The surface this nanobody covered was a stretch of strands and neighbouring loops on a DUF4232 domain-containing protein from Microbacteriaceae. It mixed leucines and aromatic rings with a few polar and acidic side chains.

Target sequence: MAAVTGSRAARLDAAAENARANGHTLGSVPDPDVPVTPPPTIAPAAAEPAADWCTPDQAALLLGDSDAAMGHRTLSIQAMNFTDSPCTLSGYPDLAFADESGSALDVTLVPGGTFMTTDEGPVPIVVPAGGYAIARLGWGAMATADVPTTYTLYAALYPGLVRGSWPSTLDIVAGGEVSVTAWSLTDASPDPQP

Starting nanobody: QVQLQESGGGLVQAGGSLRLSCAASGSILDFQLMGWYRQAPGKQRELVAVIYFGRTFYADSVKGRFTISRDNAKNTVYLQMDSLRPEDTAVYYCNAIPYMKVSEQYWGQGTQVTVSS

Predicted complex (target, then binder):
């Protein structure tokens, strides 16, 4: 699908270029009578973040490992604290999905684990300096033939922050259900290899 | 296979400058993060700088002296090191993390930087 949009953000340009590099082609010229409604840049937050919560200046959100088994998919997401001060995360990552045109997909996010993921629940965790927290998405394979599918994942550490965007070709479609686990600590910091 | 190749290391006097480069080649050339770590003898490897969606993070010990930048078209990351001090002496390693595969991080072989007083 050809993206006839005014996107100038380097991340959106990188998403389009990555789709082409992975063997995807931009599709037909968008129908001018079909509006493009992207996901909101910032999801509403229920409350102000506490002063010790991780900020985008402290922690980078990275797409982690994907896995697939027996018709089930997982994707991990990491919040890596690159500073010399600890910070707190609580709850779930803020997520949204968009198709190749940039239009938001109405996907139901369900807190909890699956048979391939474990949700330890939304309790405050302290991400140590140089360490990271992890959350995991899990979903059953969705039929993607002839329907808009996910080409971009939008994410933030928690609602109320500006979402980043990642090129992500996922078999997630409107009406689908995706489980998400709360942020939890790993027992290892990012460990540079010799 | 993906390979990262550092260059630009060497011997320099304190107060001098060096520019490190790390070029990525191979079958995966789309990275969500690139960066530099360093390891001095007898010490643990430590973060120097990372670049992530145009944002940069620096270790406190190098802020104001080192600058990381990235050329996405060449899949190359640079570390400009100014006002070098003897304590900057280390092997510097390039790091890259692909989209959708954090556990498959790539590391260069390292380039030696030696700062003499």

Residues are numbered sequentially along each chain, without an antibody numbering scheme. Every structure was computed, as was every verdict on binding, and nothing was measured. Each mutant was built from the best design so far, the incumbent, and compared with it.

It seemed from the predictions that valine 50 to isoleucine, with serine 103 to tyrosine, was highly unfavorable to binding. In CDR2, Val50 had rested against the target's Phe82, while Ser103 in CDR3 had hydrogen-bonded to its Asp65. Both replacements were larger and may have crowded the interface, but the mutant had no reliable pose to inspect.

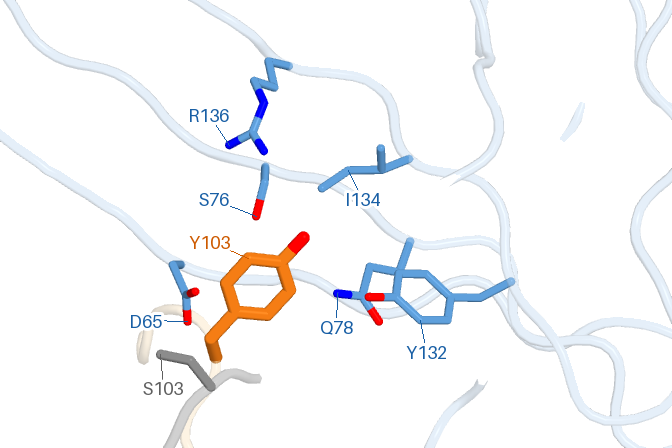
Serine 103 to tyrosine, overlaid on the earlier pose near target Asp65 and Gln78, with the old side chain gray, the new one orange and target residues blue. These views use one predicted model apiece and draw its polar contacts as dashes; the text follows the consensus of the predictions, so the two can differ.

The binder with glutamine 32 to proline and methionine 100 to alanine was a weaker predicted hit than the incumbent. Gln32 in CDR1 had touched the target's Leu62 and Leu63 and hydrogen-bonded to the latter's backbone, and Met100 had lain against target Leu63 and Leu75. Proline cannot donate that bond and alanine has little reach, so either could have contributed. The pose was uncertain.

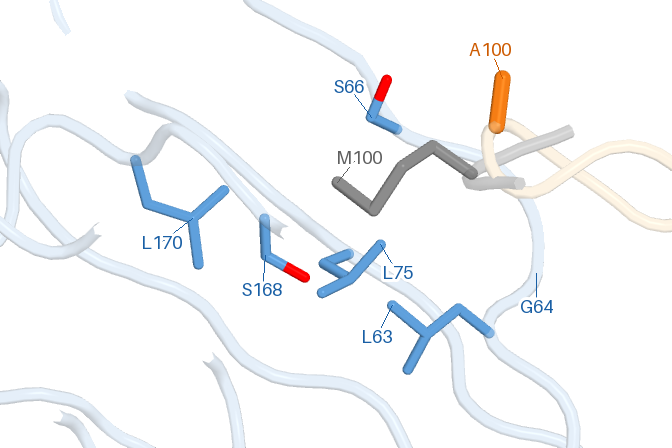
Methionine 100 to alanine, overlaid on the earlier pose near target Leu63 and Leu75.

Computed affinity following tyrosine 52 to glutamate and valine 102 to phenylalanine turned out far lower. Tyr52 had covered the target's Ala60, Leu61 and Leu62, and Val102 had fitted against its Gly64 and Gln78. No trustworthy pose emerged, though a charge on a greasy patch and a ring in a valine-sized space were both plausible problems.

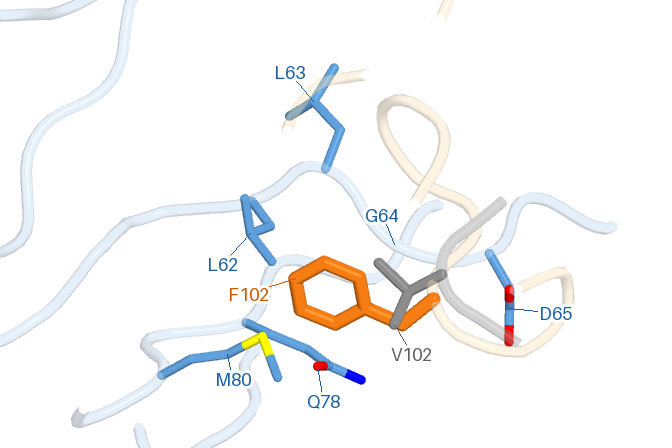
Valine 102 to phenylalanine, overlaid on the earlier pose near target Gly64 and Gln78.

When the binder took on phenylalanine 53 to asparagine and phenylalanine 57 to proline, both in CDR2, its predicted engagement was enhanced. Asn53 still met the target's Trp166, and Pro57 kept target Phe82 while releasing Asp57 and Ala60. The pose shifted, and the binder's Asp60 no longer sat near the target's like-charged Asp84. That relief may have helped, although neither mutation could be credited alone. This mutant became the incumbent.

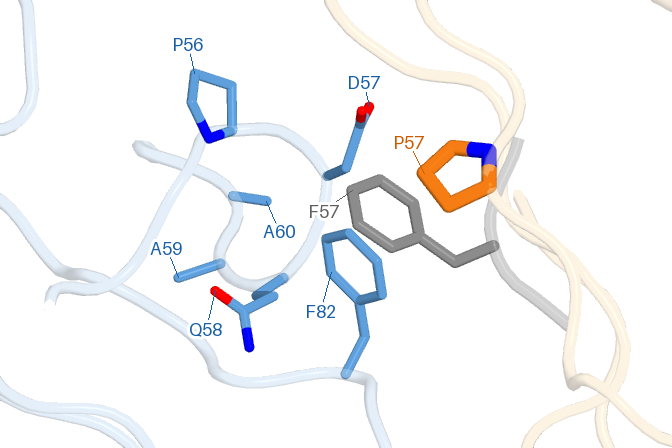
Phenylalanine 57 to proline, with target Asp57, Ala60 and Phe82.

Carrying valine 50 to glycine and proline 98 to valine, the binder was predicted to be much weaker, with no dependable pose. Glycine removed the side chain that had met the target's Phe82. Pro98 had made no consistent target contact, but its rigidity may have shaped CDR3.

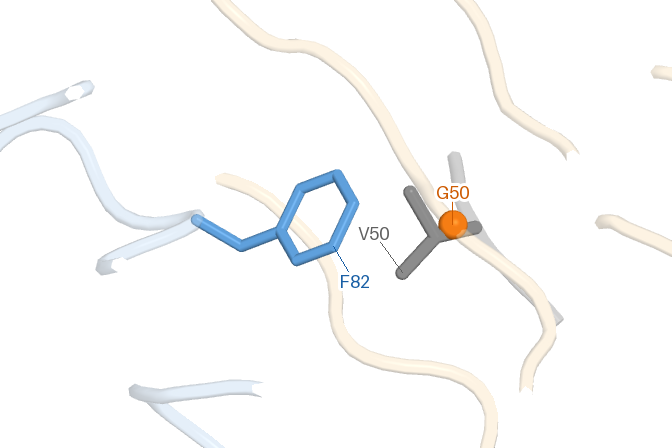
Valine 50 to glycine, with target Phe82.

The modelled outcome of lysine 101 to arginine and serine 103 to glutamate was a large gain in binding. Arg101, like the lysine, only grazed the target's Leu63 and Asp65. Ser103 had by now been barely in reach of Asp65, whereas Glu103 formed a hydrogen bond to target Gln78. That bond perhaps outweighed the cost of placing a carboxylate near Asp65, but the mutations were not separated. Both were carried forward.

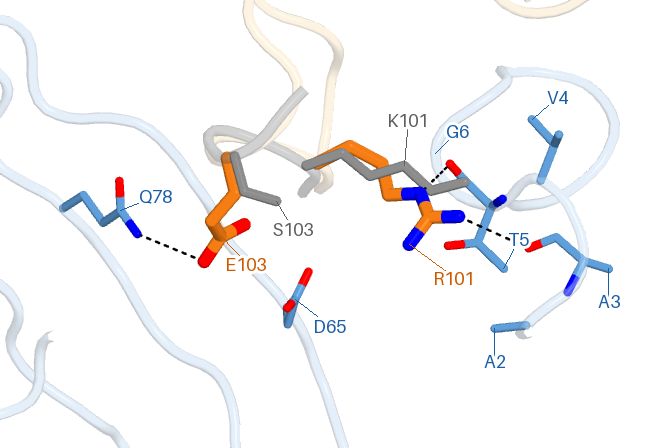
Lysine 101 to arginine and serine 103 to glutamate, with the old binder overlaid on the new pose near target Asp65 and Gln78.

Glutamine 32 to tyrosine with glutamate 103 to lysine appeared, in the model, strongly unfavorable to binding. Tyr32 hydrogen-bonded to the target backbone at Leu61 instead of Leu63. Lys103 might have seemed a natural partner for target Asp65, yet it only brushed it, and the bond to Gln78 was gone. The pose also moved, pulling the binder's Asn53 off target Gly164 and Trp166.

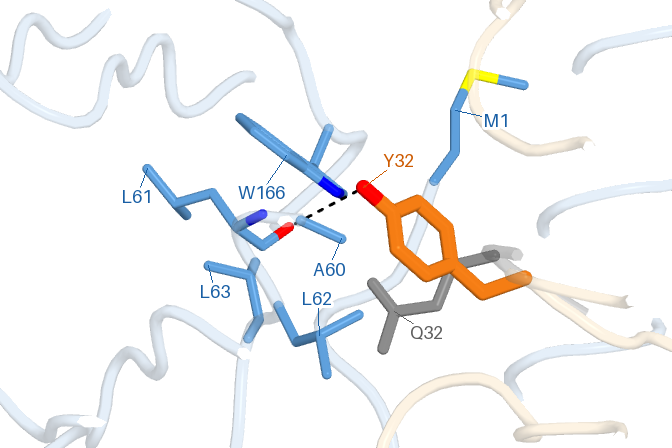
Glutamine 32 to tyrosine, with target Leu61, Leu62 and Leu63.

The binder with glutamine 105 to valine was a comparable predicted hit, and the incumbent stayed. This CDR3 position went from skimming the target's Met80 to having no steady contact, which suggested a peripheral role. The binder's Met100 also lost its packing against target Leu63 and Leu75, at no evident cost.

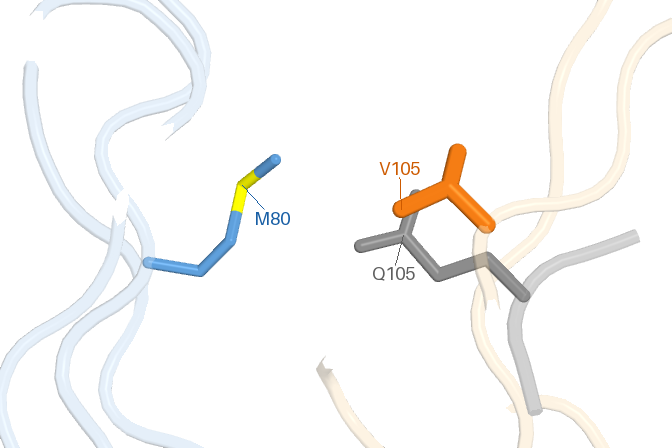
Glutamine 105 to valine, with target Met80.

Predicted affinity after leucine 33 to alanine and isoleucine 97 to alanine came out far lower. Leu33 in CDR1 and Ile97 in CDR3 had both pressed on the target's Leu62, with Ile97 also reaching Met80. Trimming both probably left that hydrophobic patch poorly covered, though the pose was too uncertain to show it.

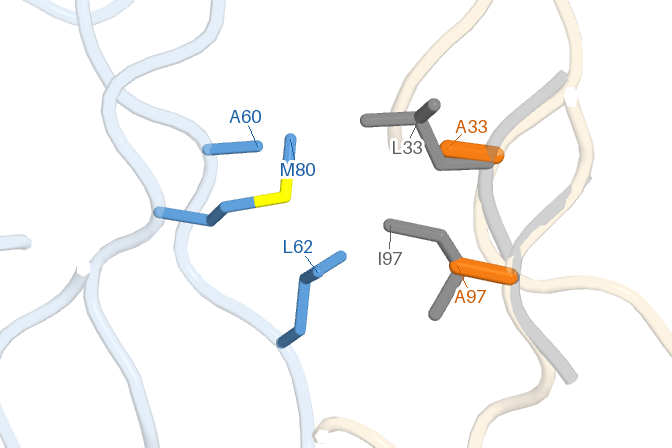
Leucine 33 and isoleucine 97 to alanine, overlaid on the earlier pose near target Leu62 and Met80.

Once the binder took on proline 57 to arginine and arginine 101 to lysine, its modelled engagement was badly impaired. Arg57 retained the target's Phe82 and hydrogen-bonded to the backbone of target Asp57, while Lys101 stayed marginal. However, the pose shifted, costing the binder's Arg55 its bond to target Val162 and its Asn53 the contact with Gly164. Losing proline's stiffness may have unsettled CDR2.

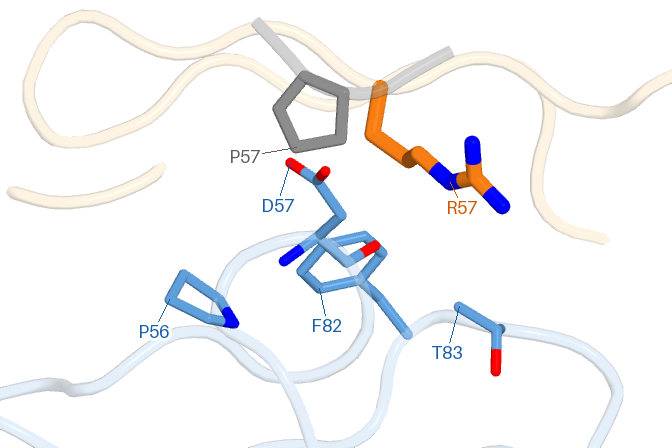
Proline 57 to arginine, with target Asp57 and Phe82.

With leucine 33 to glutamate and valine 50 to alanine, the binder was probably much weaker, and the model could not place it with confidence. One mutation put a charge where leucine had met the target's Leu62, and the other shortened the contact to its Phe82. Either could have weakened the hydrophobic centre.

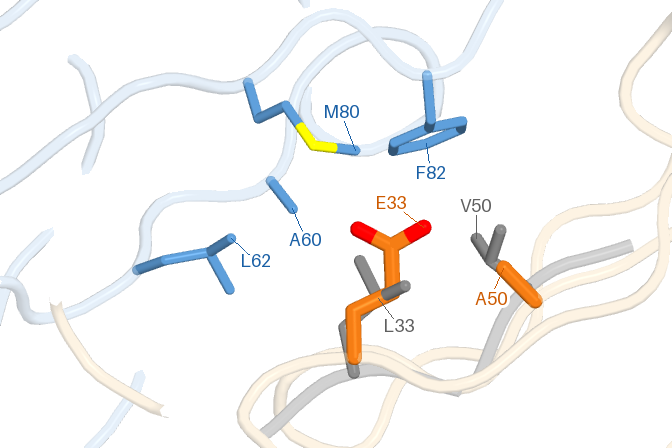
Leucine 33 to glutamate and valine 50 to alanine, overlaid on the earlier pose near target Leu62 and Phe82.

The computed result of arginine 55 to valine and glutamate 103 to histidine was a loss of binding. Arg55 in CDR2 had lain along the target's Pro56 and hydrogen-bonded to the Val162 backbone, whereas valine hardly reached Pro56. His103 removed the like-charge pairing with target Asp65 but also the bond to Gln78. Two polar anchors were gone, a likely reason for the loss, and the pose shifted.

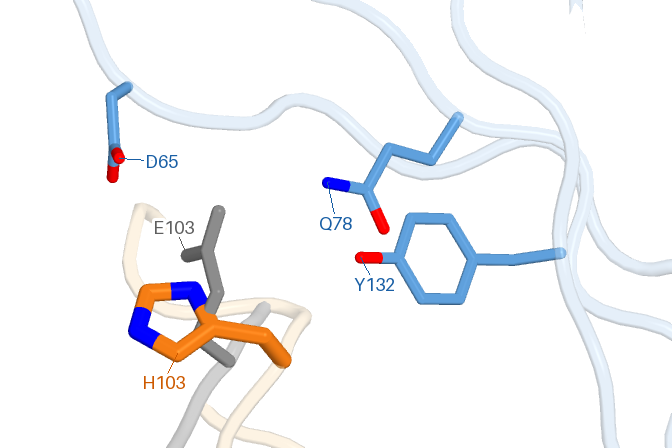
Glutamate 103 to histidine, with target Asp65 and Gln78.

Leucine 33 to phenylalanine seemed, by prediction, favorable to binding. Leucine had touched only the target's Leu62, while the ring, in a shifted pose, spanned Ala60, Leu62, Met80 and Phe82. As the sole mutation it earned the credit, presumably by filling that nonpolar patch more completely. This mutant became the incumbent.

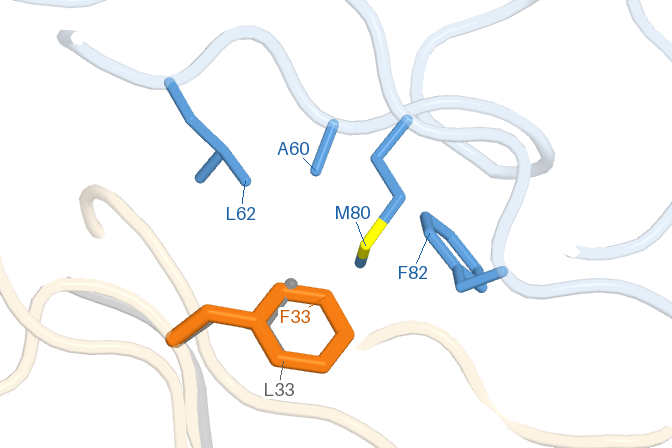
Leucine 33 to phenylalanine, with target Ala60, Leu62, Met80 and Phe82.

The binder with glutamine 32 to methionine and arginine 55 to methionine was a far weaker predicted hit and lacked a credible pose. The old side chains had hydrogen-bonded to the target backbone at Leu63 and Val162, respectively. Methionine offered length but no donor group, suggesting that packing alone could not replace both bonds.

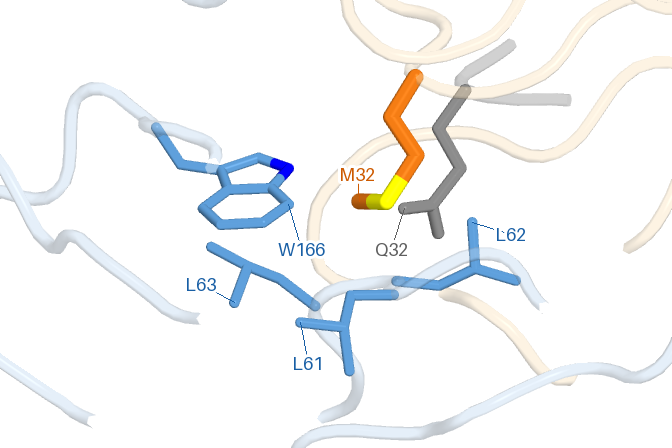
Glutamine 32 to methionine, with target Leu62 and Leu63.

Expected affinity following arginine 101 to methionine was essentially unchanged, so arginine stayed. Both side chains barely met the target's Leu63, and methionine also grazed Asp65. Elsewhere, the binder's Leu47 picked up target Thr83. A positive charge at position 101 appeared dispensable.

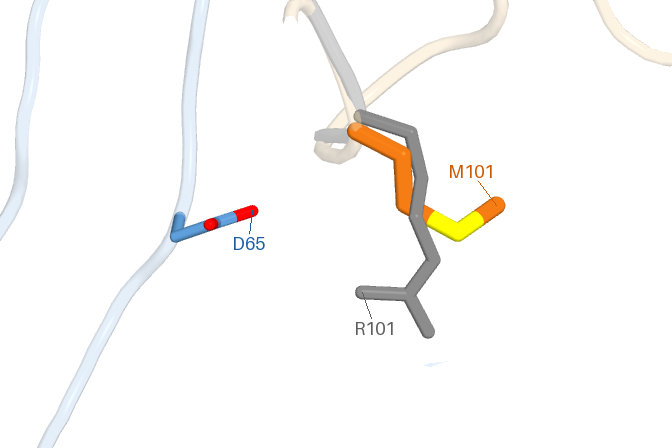
Arginine 101 to methionine, with the old binder overlaid on the new pose near target Asp65.

When the binder took on phenylalanine 33 to isoleucine, its predicted engagement was impaired. Isoleucine held the target's Leu62 and Met80 but lost Ala60 and Phe82, and a new contact between the binder's Gln32 and target Leu63 did not compensate. Like leucine, it apparently lacked the breadth of the ring.

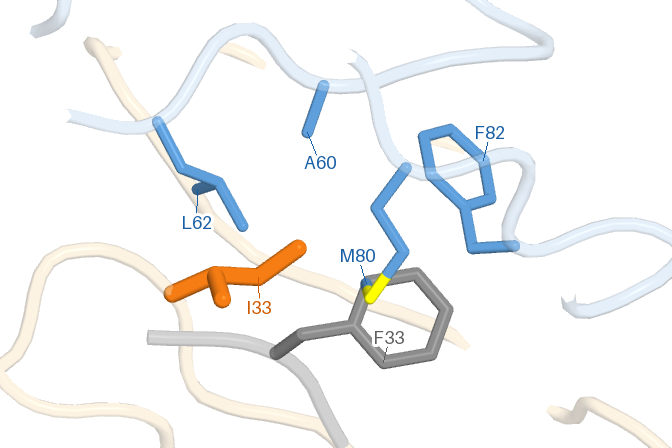
Phenylalanine 33 to isoleucine, with target Ala60, Leu62, Met80 and Phe82.

The best design overall therefore carried Phe33, Asn53, Pro57, Arg101 and Glu103. It was predicted to bind far better than the starting nanobody, with a confidently modelled interface.

Final nanobody: QVQLQESGGGLVQAGGSLRLSCAASGSILDFQFMGWYRQAPGKQRELVAVIYNGRTPYADSVKGRFTISRDNAKNTVYLQMDSLRPEDTAVYYCNAIPYMRVEEQYWGQGTQVTVSS

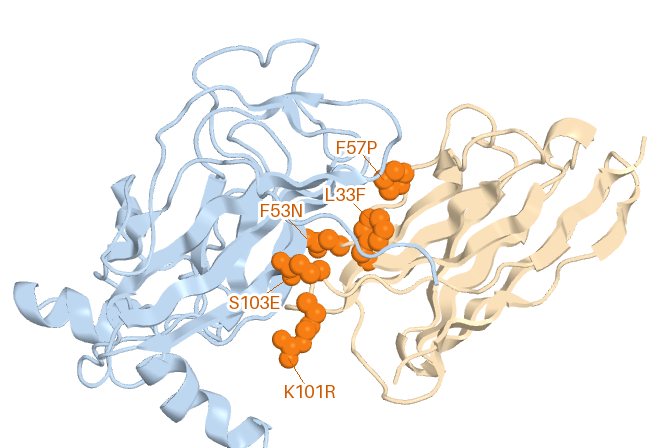
The whole final complex, with the target pale blue, the binder pale orange and the side chains that differ from the start as orange spheres.

The predictions favored close nonpolar cover of the target's Ala60, Leu62, Met80 and Phe82. On the binder, the clearest preference was phenylalanine at 33 over leucine or isoleucine, supported by Ile97, Val50, Tyr52 and Pro57. Tyr99 and Asn53 covered the target's Trp166.

Around that centre, the favored designs kept hydrogen-bonding side chains on the binder: Gln32 and Arg55 for the target backbone at Leu63 and Val162, and Glu103 for target Gln78, despite nearby Asp65. These preferences were less certain because they came from paired mutations. Binder positions 101 and 105 each tolerated a nonpolar substitute. The predictions argued against combinations that hollowed out or charged the hydrophobic centre, resized Val50, or removed the polar anchors.